# Two helices against a PadR-like regulator

The surface this binder covers on its target, a PadR-like transcriptional regulator from Pseudomonadota, is mostly helical: a patch of aliphatic and aromatic side chains bordered by glutamates, lysines and serines. The binder, a 66-residue miniprotein, lays two helices and a trailing loop across it.

Target sequence: MKERSRTKYTVLGMLALEDLTGYEIIKMIQSSTNYFWSESEGQIYPTLAQCVADGFATCKEEKSEKINRTKKVYSITSLGKKELIYWLKKEPQSALVRNELLLKLFFGGNIDKRDNIHHVVHRQKEIEAEMESYKKLREEIVSEHKNSPHLKYWLITLDCGIKSSKAELAWCQETLKILESE

Starting binder: SAAEAEVRRKLFLAFPQFQKNLDAAPSGDSGEGKRQRRAAREAFLREFDRLEREYRAEQGTSPFDR

The predicted pose of the binder on its target:
């Protein structure tokens, strides 16, 4: 499936950083790429199993001395790294879009305009809070990680979000003018 | 929400910090390098868990639940 095949590359990308448990991979995804690329948590462990079967990763058990339990730690192989690099060079697939606000507004003639206005105002407030957070994040990353070789790429993905938010905010403002003039 | 946006910002900051800690560790398979890289993983998880715990205490749900 397309989603499972792309999940492979998110997993391999994380393992290219360091040997990790499945739990650590999930948490790292949630704190980074999940910002722009939603992953199904239920797909991570099956994807890890397939990566091991295909020779892209290895799996070792590490014992916890305190409770005598083991954890599976995964490591990327040379083959896995080549597979990741090959995929990174390929043209990206088009994004899939699902926007509930747009779906509701498309059928919005069936309800009172005040309900439609409420939805757009709610979204506008969300965008304003998100933009304030993104701008603060940008300043913090630049300030704290200016020497990172990864900084450029983190900022490229973040700046896409900032610019998209600005465009959506403008759309919200124009939409409110339309709805309020009825 | 504003609370969701705030926790997502703080969670995102944990990842660059993890990468920074990895980069500071000695390369290769030395014992000190392995210890520092393990410490970086543990520090990342502590910060992640702290932020999720604080959000849940304030909002009553995980930032990752719908």
């Amino acid at each position: 499936m397309k989603e499972r095949s792309r999940t492979k590359y998110t997993v391999l990308g994380m393992l290219a950083l360091e040997d990790l448990t499945g739990y650590e991979i999930i948490k790292m995804i949630q704190s980074s790429t999940n910002y722009f690329w939603s992953e199904s948590e239920g797909q991570i462990y099956p994807t890890l199993a397939q990566c091991v079967a295909d020779g892209f990763a290895t799996c070792k058990e590490e014992k916890s001395e305190k409770i005598n339990r083991t954890k599976k730690v995964y490591s990327i192989t040379s083959l896995g790294k080549k597979e990741l690099i090959y995929w990174l060079k390929k043209e990206p697939q088009s994004a899939l879009v699902r926007n509930e606000l747009l779906l509701k507004l498309f059928f919005g003639g069936n309800i009172d305009k005040r309900d439609n206005i409420h939805h757009v105002v709610h979204r506008q407030k969300e965008i304003e809070a998100e933009m304030e957070s993104y701008k603060k994040l940008r300043e913090e990353i630049v300030s704290e990680h200016k020497n990172s070789p990864h900084l450029k790429y983190w900022l490229i993905t973040l700046d896409c979000g900032i610019k998209s938010s600005k465009a959506e905010l403008a759309w919200c403002q124009e939409t409110l003018k339309i709805l309020e003039s009825e | 929400s504003a609370a969701e946006a705030e926790v997502r910002r703080k969670l995102f900051l944990a990842f660059p910090q993890f990468q920074k800690n990895l980069d500071a560790a000695p390369s290769g398979d030395s014992g000190e390098g392995k210890r520092q890289r393990r410490a970086a993983r543990e520090a990342f998880l502590r910060e992640f868990d702290r932020l999720e715990r604080e959000y849940r205490a304030e909002q009553g749900t995980s930032p990752f639940d719908r």

All structures and binding changes here are a computational model's predictions, not observations. Each candidate is compared with the reference, the best design so far. Swapped residues always belong to the binder, and the partners they touch belong to the target.

## The first helix and its flanks

The first candidate is Leu13→Val + Pro16→Gln + Arg41→Tyr + Phe64→Ile. Leu13 rests on target Leu137 and Glu140, Pro16 on His145 and Trp154, and Phe64 on Gln30, while Arg41 forms a salt bridge with Glu24. The combination is computed to be strongly unfavorable. No reliable bound structure emerges, so the cause is unclear.

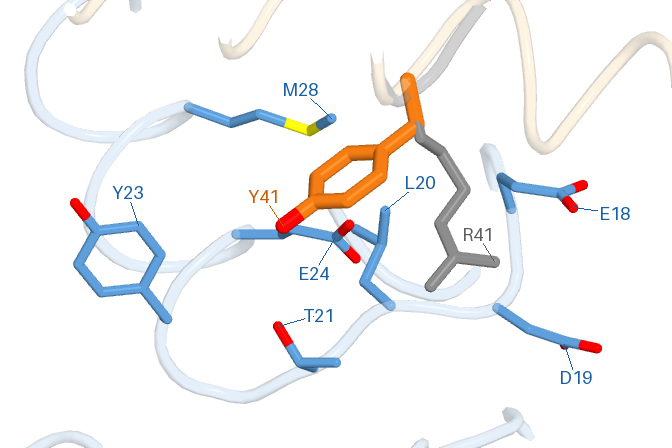
Arg41→Tyr overlaid on the reference pose near target Leu20 and Glu24, with the old side chain gray, the new one orange and target residues blue. Throughout, dashed lines are the polar contacts of just the one model drawn; the discussion ignores those that don't recur across predictions.

Next comes Leu11→Arg + Phe12→Trp + Phe15→Leu. Leu11 touches target Ser31, Phe12 nestles among Ser32, Tyr35, Leu137 and Ile141, and Phe15 meets Met14, Leu17, Met28 and Ser32. This scores far below the reference and cannot be placed with confidence. Enlarging one ring while removing the other may spoil a close hydrophobic fit.

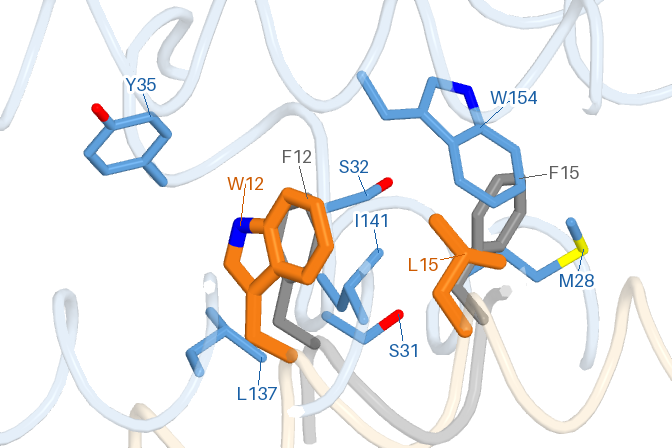
Phe12→Trp and Phe15→Leu with target Met28, Tyr35, Leu137 and Ile141.

Phe48→Tyr adds a hydroxyl to a second-helix ring lying against target Lys27, Gln30 and Ser31. Predicted affinity is essentially unchanged. The tyrosine hydrogen-bonds to Gln30, but the Ser31 contact and binder Glu52's salt bridge to Lys27 disappear, perhaps cancelling the gain.

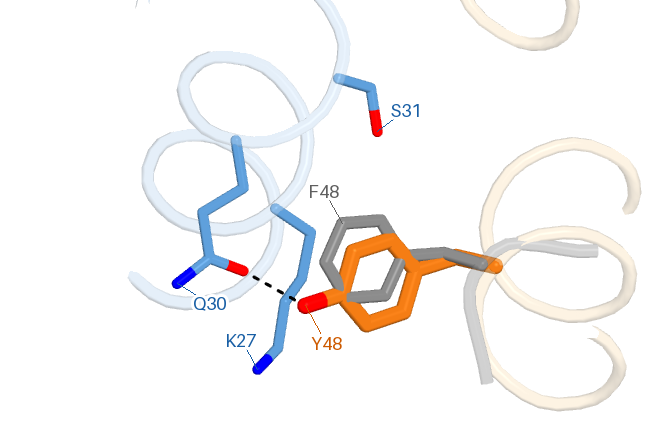
Phe48→Tyr beside target Lys27, Gln30 and Ser31.

In Arg8→Tyr + Arg9→His + Phe12→Met + Arg41→Tyr, Arg8 only grazes target Asn34, Arg9 and Arg41 pair with Glu140 and Glu24 respectively, and Phe12 occupies the hydrophobic patch. The set is predicted to destabilize the complex severely. Its binding mode is uncertain, but losing the arginine charges and the ring together is a plausible cause.

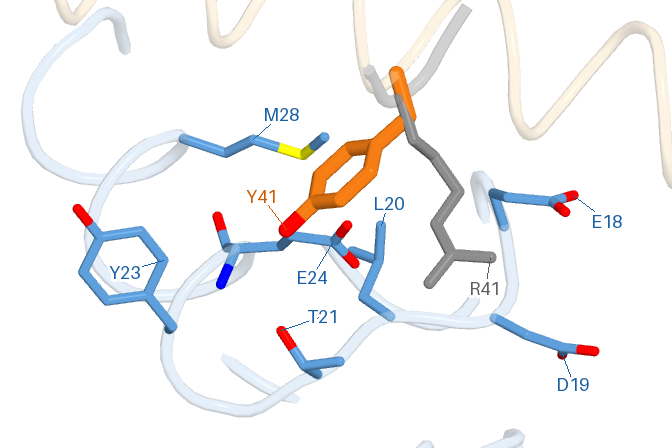
Arg41→Tyr overlaid on the reference pose near target Tyr23 and Glu24.

Ala5→Glu + Pro16→Leu + Glu42→Arg + Phe48→Tyr spans both helices. Ala5 touches target Glu130, Pro16 meets His145 and Trp154, Glu42 has no steady partner, and Phe48 lies by Gln30. This candidate is expected to enhance affinity and becomes the reference. Glu5 reaches Ala129, despite the like charge of nearby Glu130. Leu16 adds Ile141, Arg42 pairs with Glu65, and Tyr48 again bonds to Gln30. Replacing proline may also steady the helix, though no single swap can take the credit.

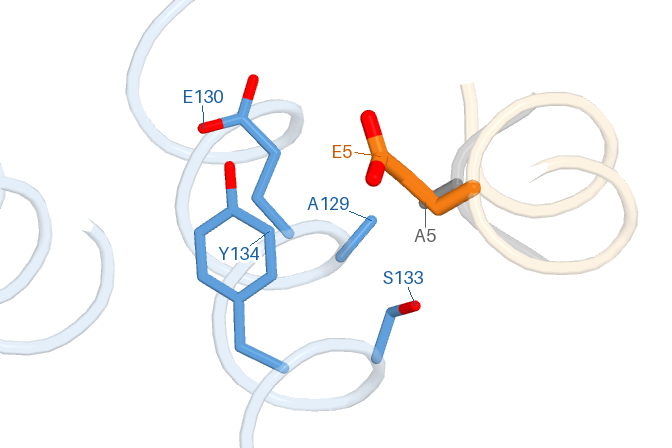
Ala5→Glu next to target Ala129, Glu130 and Ser133.

## Around the target's Trp154 and Met28

Leu16→Met + Phe18→Tyr + Phe64→Ser alters the residues touching target Ile141, His145 and Trp154 (Leu16), Met28 (Phe18) and Gln30 (Phe64). It scores below the reference. Met16 keeps the same partners and Tyr18 hydrogen-bonds to Glu18, but Ser64 lets go of Gln30. Binder Arg37 also loses its salt bridge to Glu18, which binder Arg41 takes up. The lost contacts may outweigh the new ones.

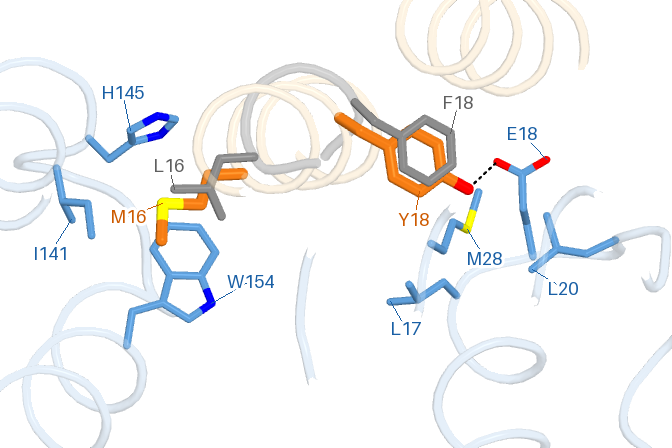
Leu16→Met and Phe18→Tyr with target Glu18, Met28, His145 and Trp154.

Gln19→Leu replaces a polar residue lying on target Leu17 and Trp154. The result is computed to be roughly neutral. Leucine keeps both partners and suits them chemically, but binder Phe12 slips off Ile141 and Tyr48 sits less snugly on Gln30.

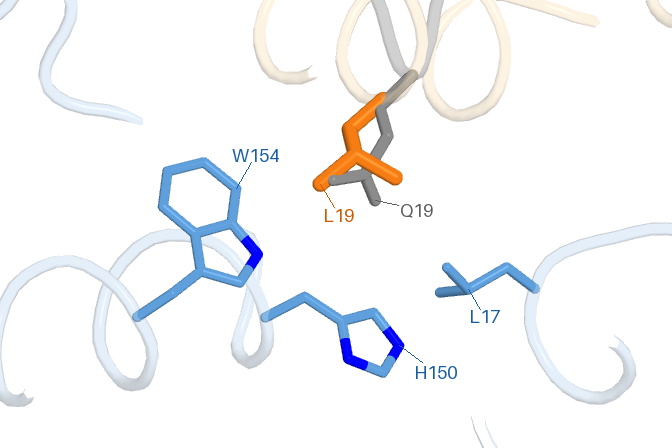
Gln19→Leu near target Leu17, His150 and Trp154.

Then comes Arg8→Phe + Leu16→Glu + Gln19→Asp + Arg38→Lys. Arg8 now touches target Tyr35, Leu16 and Gln19 both lean on Trp154, and Arg38 has no lasting contact. Affinity is expected to fall sharply, and the model settles on no convincing complex. Carboxylates pressed against this hydrophobic surface would probably pay heavily for shedding water.

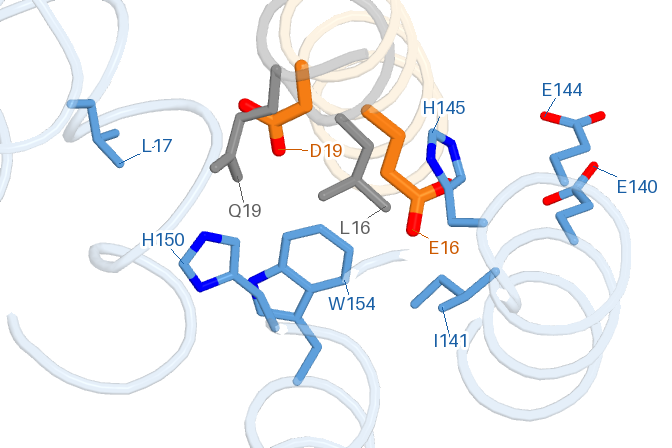
Gln19→Asp and Leu16→Glu overlaid on the reference pose near target Leu17, Ile141 and Trp154.

## Along the target's Leu137 helix

Arg9→Lys + Phe12→Glu + Leu16→Lys changes Arg9, the partner of target Glu140, and the two residues that share Ile141. It is computed to be highly unfavorable. There is no trustworthy structure to inspect, but burying charges at positions 12 and 16 is the likely problem.

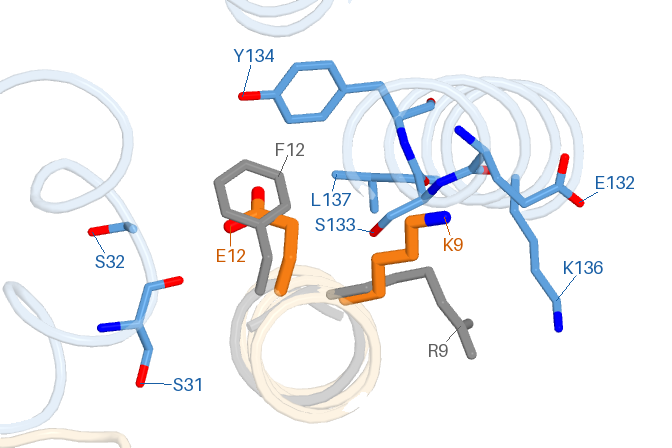
Phe12→Glu and Arg9→Lys overlaid on the reference pose near target Ser32, Lys136 and Leu137.

In Arg9→Gln + Leu13→Lys + Phe18→Trp + Phe64→Tyr, the first two residues start out on target Leu137 and Glu140, and the rings on Met28 and Gln30. The candidate scores far below the reference. Gln9 gives up the Glu140 salt bridge and Lys13 forms one, Trp18 adds Leu17 and Glu18, and Tyr64 bonds to Gln30's backbone. Meanwhile binder Phe15 leaves Leu17 and Glu5 loses its backbone hydrogen bond to Ser133. The first helix may be less well seated, but these contacts hardly explain so large a drop.

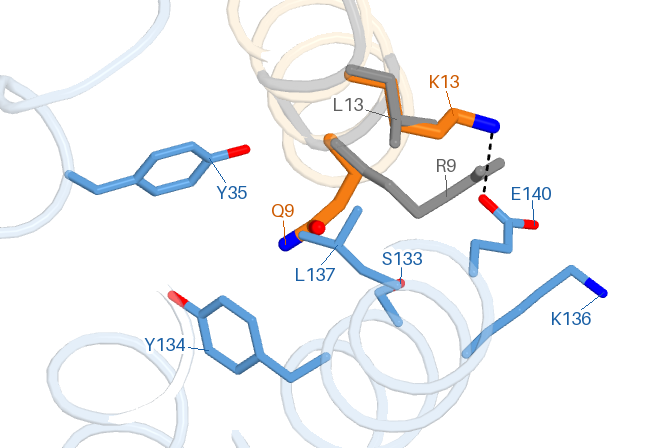
Arg9→Gln and Leu13→Lys with target Ser133, Leu137 and Glu140.

Val7→Leu + Leu13→Arg + Gln19→Leu involves a residue with no steady contact (Val7), one on target Leu137 and Glu140 (Leu13), and one on Leu17 and Trp154 (Gln19). It scores level with the reference. Leu7 stays unengaged, Leu19 keeps its partners, and Arg13 only brushes Glu140, suggesting that leucine is not essential at 13.

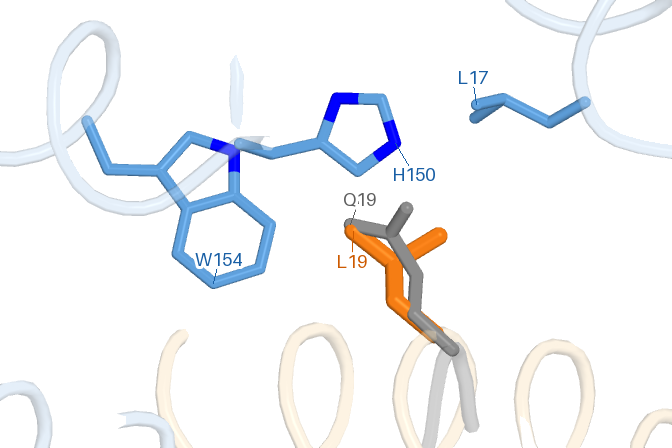
Gln19→Leu against target Leu17, His150 and Trp154.

## The target's His145 and the polar rim

Leu16→Ala shortens the side chain facing target Ile141, His145 and Trp154. This is predicted to stabilize the complex, and Ala16 is carried forward. Alanine gives up Ile141 but keeps the other two, while binder Phe12 now reaches Trp154 and Gln19 reaches His150. A small, helix-friendly residue probably lets its neighbors settle closer.

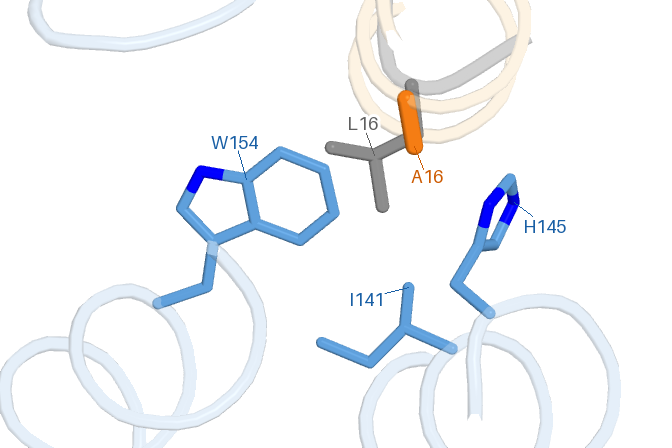
Leu16→Ala facing target Ile141, His145 and Trp154.

Val7→Leu + Gln17→Asp + Gln19→Leu takes in the unengaged Val7, Gln17 at the edge of target His145, and Gln19 on Leu17, His150 and Trp154. Computed binding hardly moves. Leu7 and Leu19 change no partners. Asp17 hydrogen-bonds to His145 but sits near Glu144, where repulsion may offset the bond.

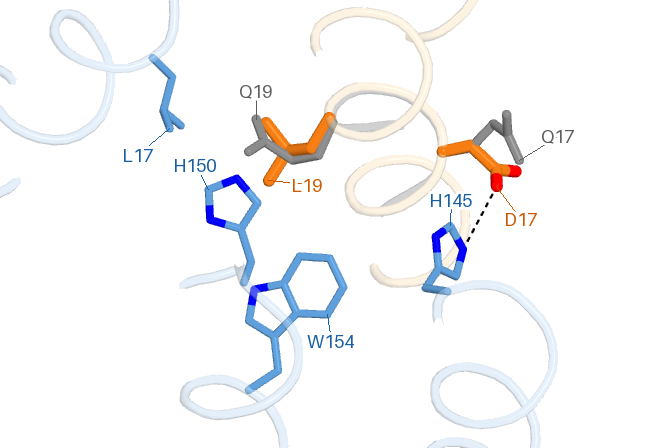
Gln19→Leu and Gln17→Asp with target Leu17, His145 and Trp154.

In Phe18→Leu + Arg38→Ala + Arg41→Lys, Phe18 starts against target Glu18 and Met28, Arg38 skims Glu62, and Arg41 pairs with Glu24. No real change in affinity is predicted. Leu18 holds Met28, Ala38 has no steady partner, and Lys41 shifts the salt bridge to Glu18 and bonds to Asp19's backbone. This acidic rim seems to accept either cation.

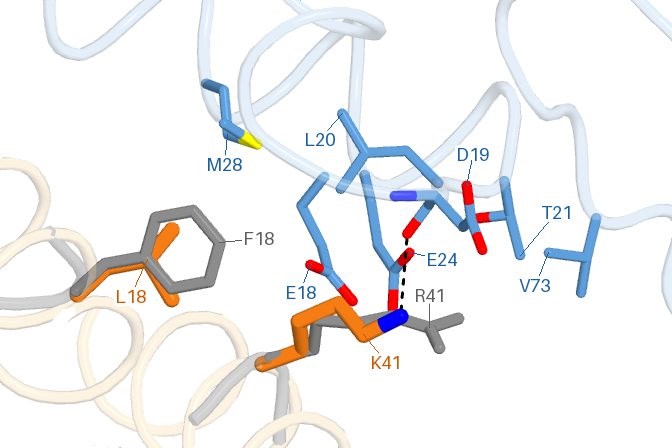
Arg41→Lys and Phe18→Leu with target Glu18, Asp19, Glu24 and Met28.

Arg9→His + Leu11→Ala + Asp23→Glu + Arg38→Lys covers the salt bridge to target Glu140, a contact with Ser31, and glancing contacts with Pro149 and His150 (Asp23) and Glu62 (Arg38). It is expected to reduce affinity. Ala11 still meets Ser31, and Glu23 and Lys38 remain peripheral. His9 offers Glu140 a hydrogen bond in place of the salt bridge, which may be the cost.

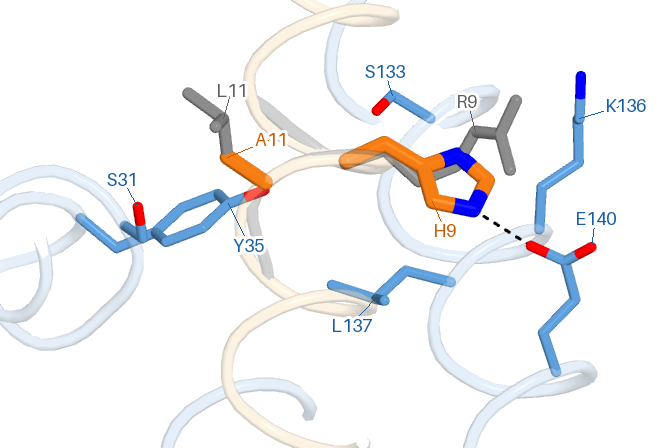
Arg9→His and Leu11→Ala with target Ser31, Lys136 and Glu140.

## The middle of the first helix

Phe18→Ile + Gln19→Leu + Ser62→Trp changes Phe18, on target Glu18 and Met28; Gln19, on Leu17, His150 and Trp154; and a loop serine with no steady partner. The trio is computed to be favorable and becomes the reference. Ile18 holds Met28, Leu19 retains its partners, and Trp62 stays unengaged. Binder Phe15 gains Met14 and Ser31, and Phe12 forms a backbone-to-backbone hydrogen bond with Ser31. The helix seems better seated. Leu19 was neutral earlier, so the gain may come from the other swaps or the combination.

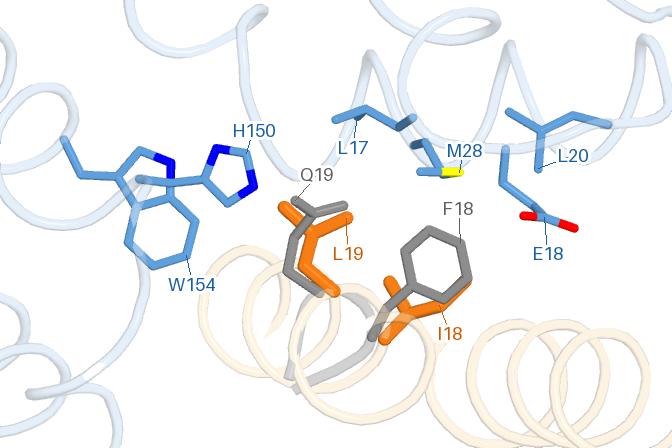
Gln19→Leu and Phe18→Ile with target Leu17, Met28 and Trp154.

Glu5→Thr + Leu13→Ala + Phe15→Asn alters contacts with target Ala129, Glu130 and Ser133 (Glu5), Leu137 and Glu140 (Leu13), and the pocket around Met14, Leu17, Met28 and Trp154 (Phe15). It is predicted to destabilize the complex greatly. Thr5 and Ala13 make only faint contact, Asn15 keeps just Ser31 and Ser32, and binder Ala16 leaves His145 and Trp154. Emptying the hydrophobic pocket probably contributes heavily.

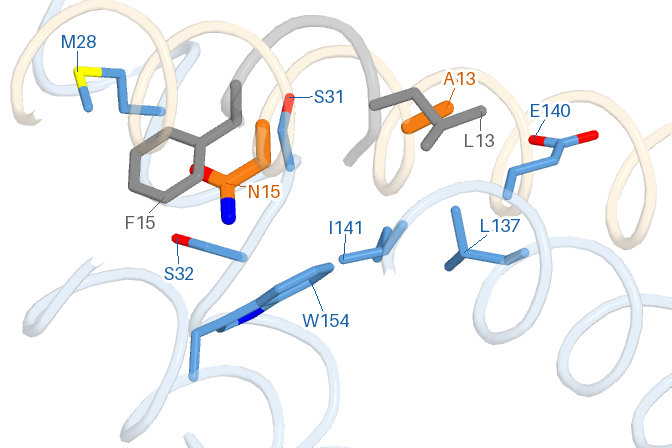
Phe15→Asn and Leu13→Ala with target Met28, Ser31, Leu137 and Trp154.

## What this surface asks of a binder

The best design carries Ala5→Glu + Pro16→Ala + Phe18→Ile + Gln19→Leu + Glu42→Arg + Phe48→Tyr + Ser62→Trp. It scores far above the start, and its interface is predicted with confidence.

Final binder: SAAEEEVRRKLFLAFAQILKNLDAAPSGDSGEGKRQRRAARRAFLREYDRLEREYRAEQGTWPFDR

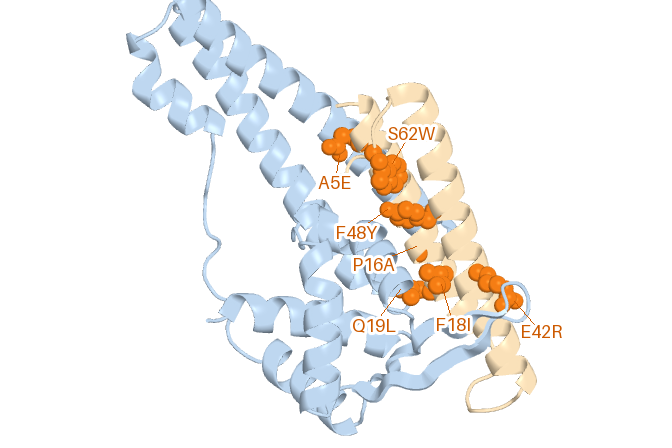
The final complex, with the target pale blue, the binder pale orange and side chains that differ from the start as orange spheres.

The predictions favor a hydrophobic first helix, with Phe12 against target Tyr35, Leu137 and Ile141, and Phe15 against Met14, Leu17 and Met28. Every candidate replacing either ring scores far lower, though always with other swaps present. The clearest single result is alanine over leucine at binder position 16, facing His145 and Trp154. Beside it, an aliphatic residue suits 18, and leucine or glutamine suits 19.

At the rim, the predictions favor Arg9 for target Glu140 and a positive charge at binder position 41 for the acidic stretch around Glu18 and Glu24. Binder Phe44 and Leu45, never varied, cover Lys27 and its neighbors, and either phenylalanine or tyrosine at 48 serves for Gln30.

Judging from the combined swaps, avoid charges at binder positions 12 and 16, a small polar residue at 15, larger rings at 18 and tyrosine at 41. An extra hydrogen bond at the edge is no guarantee of better predicted binding.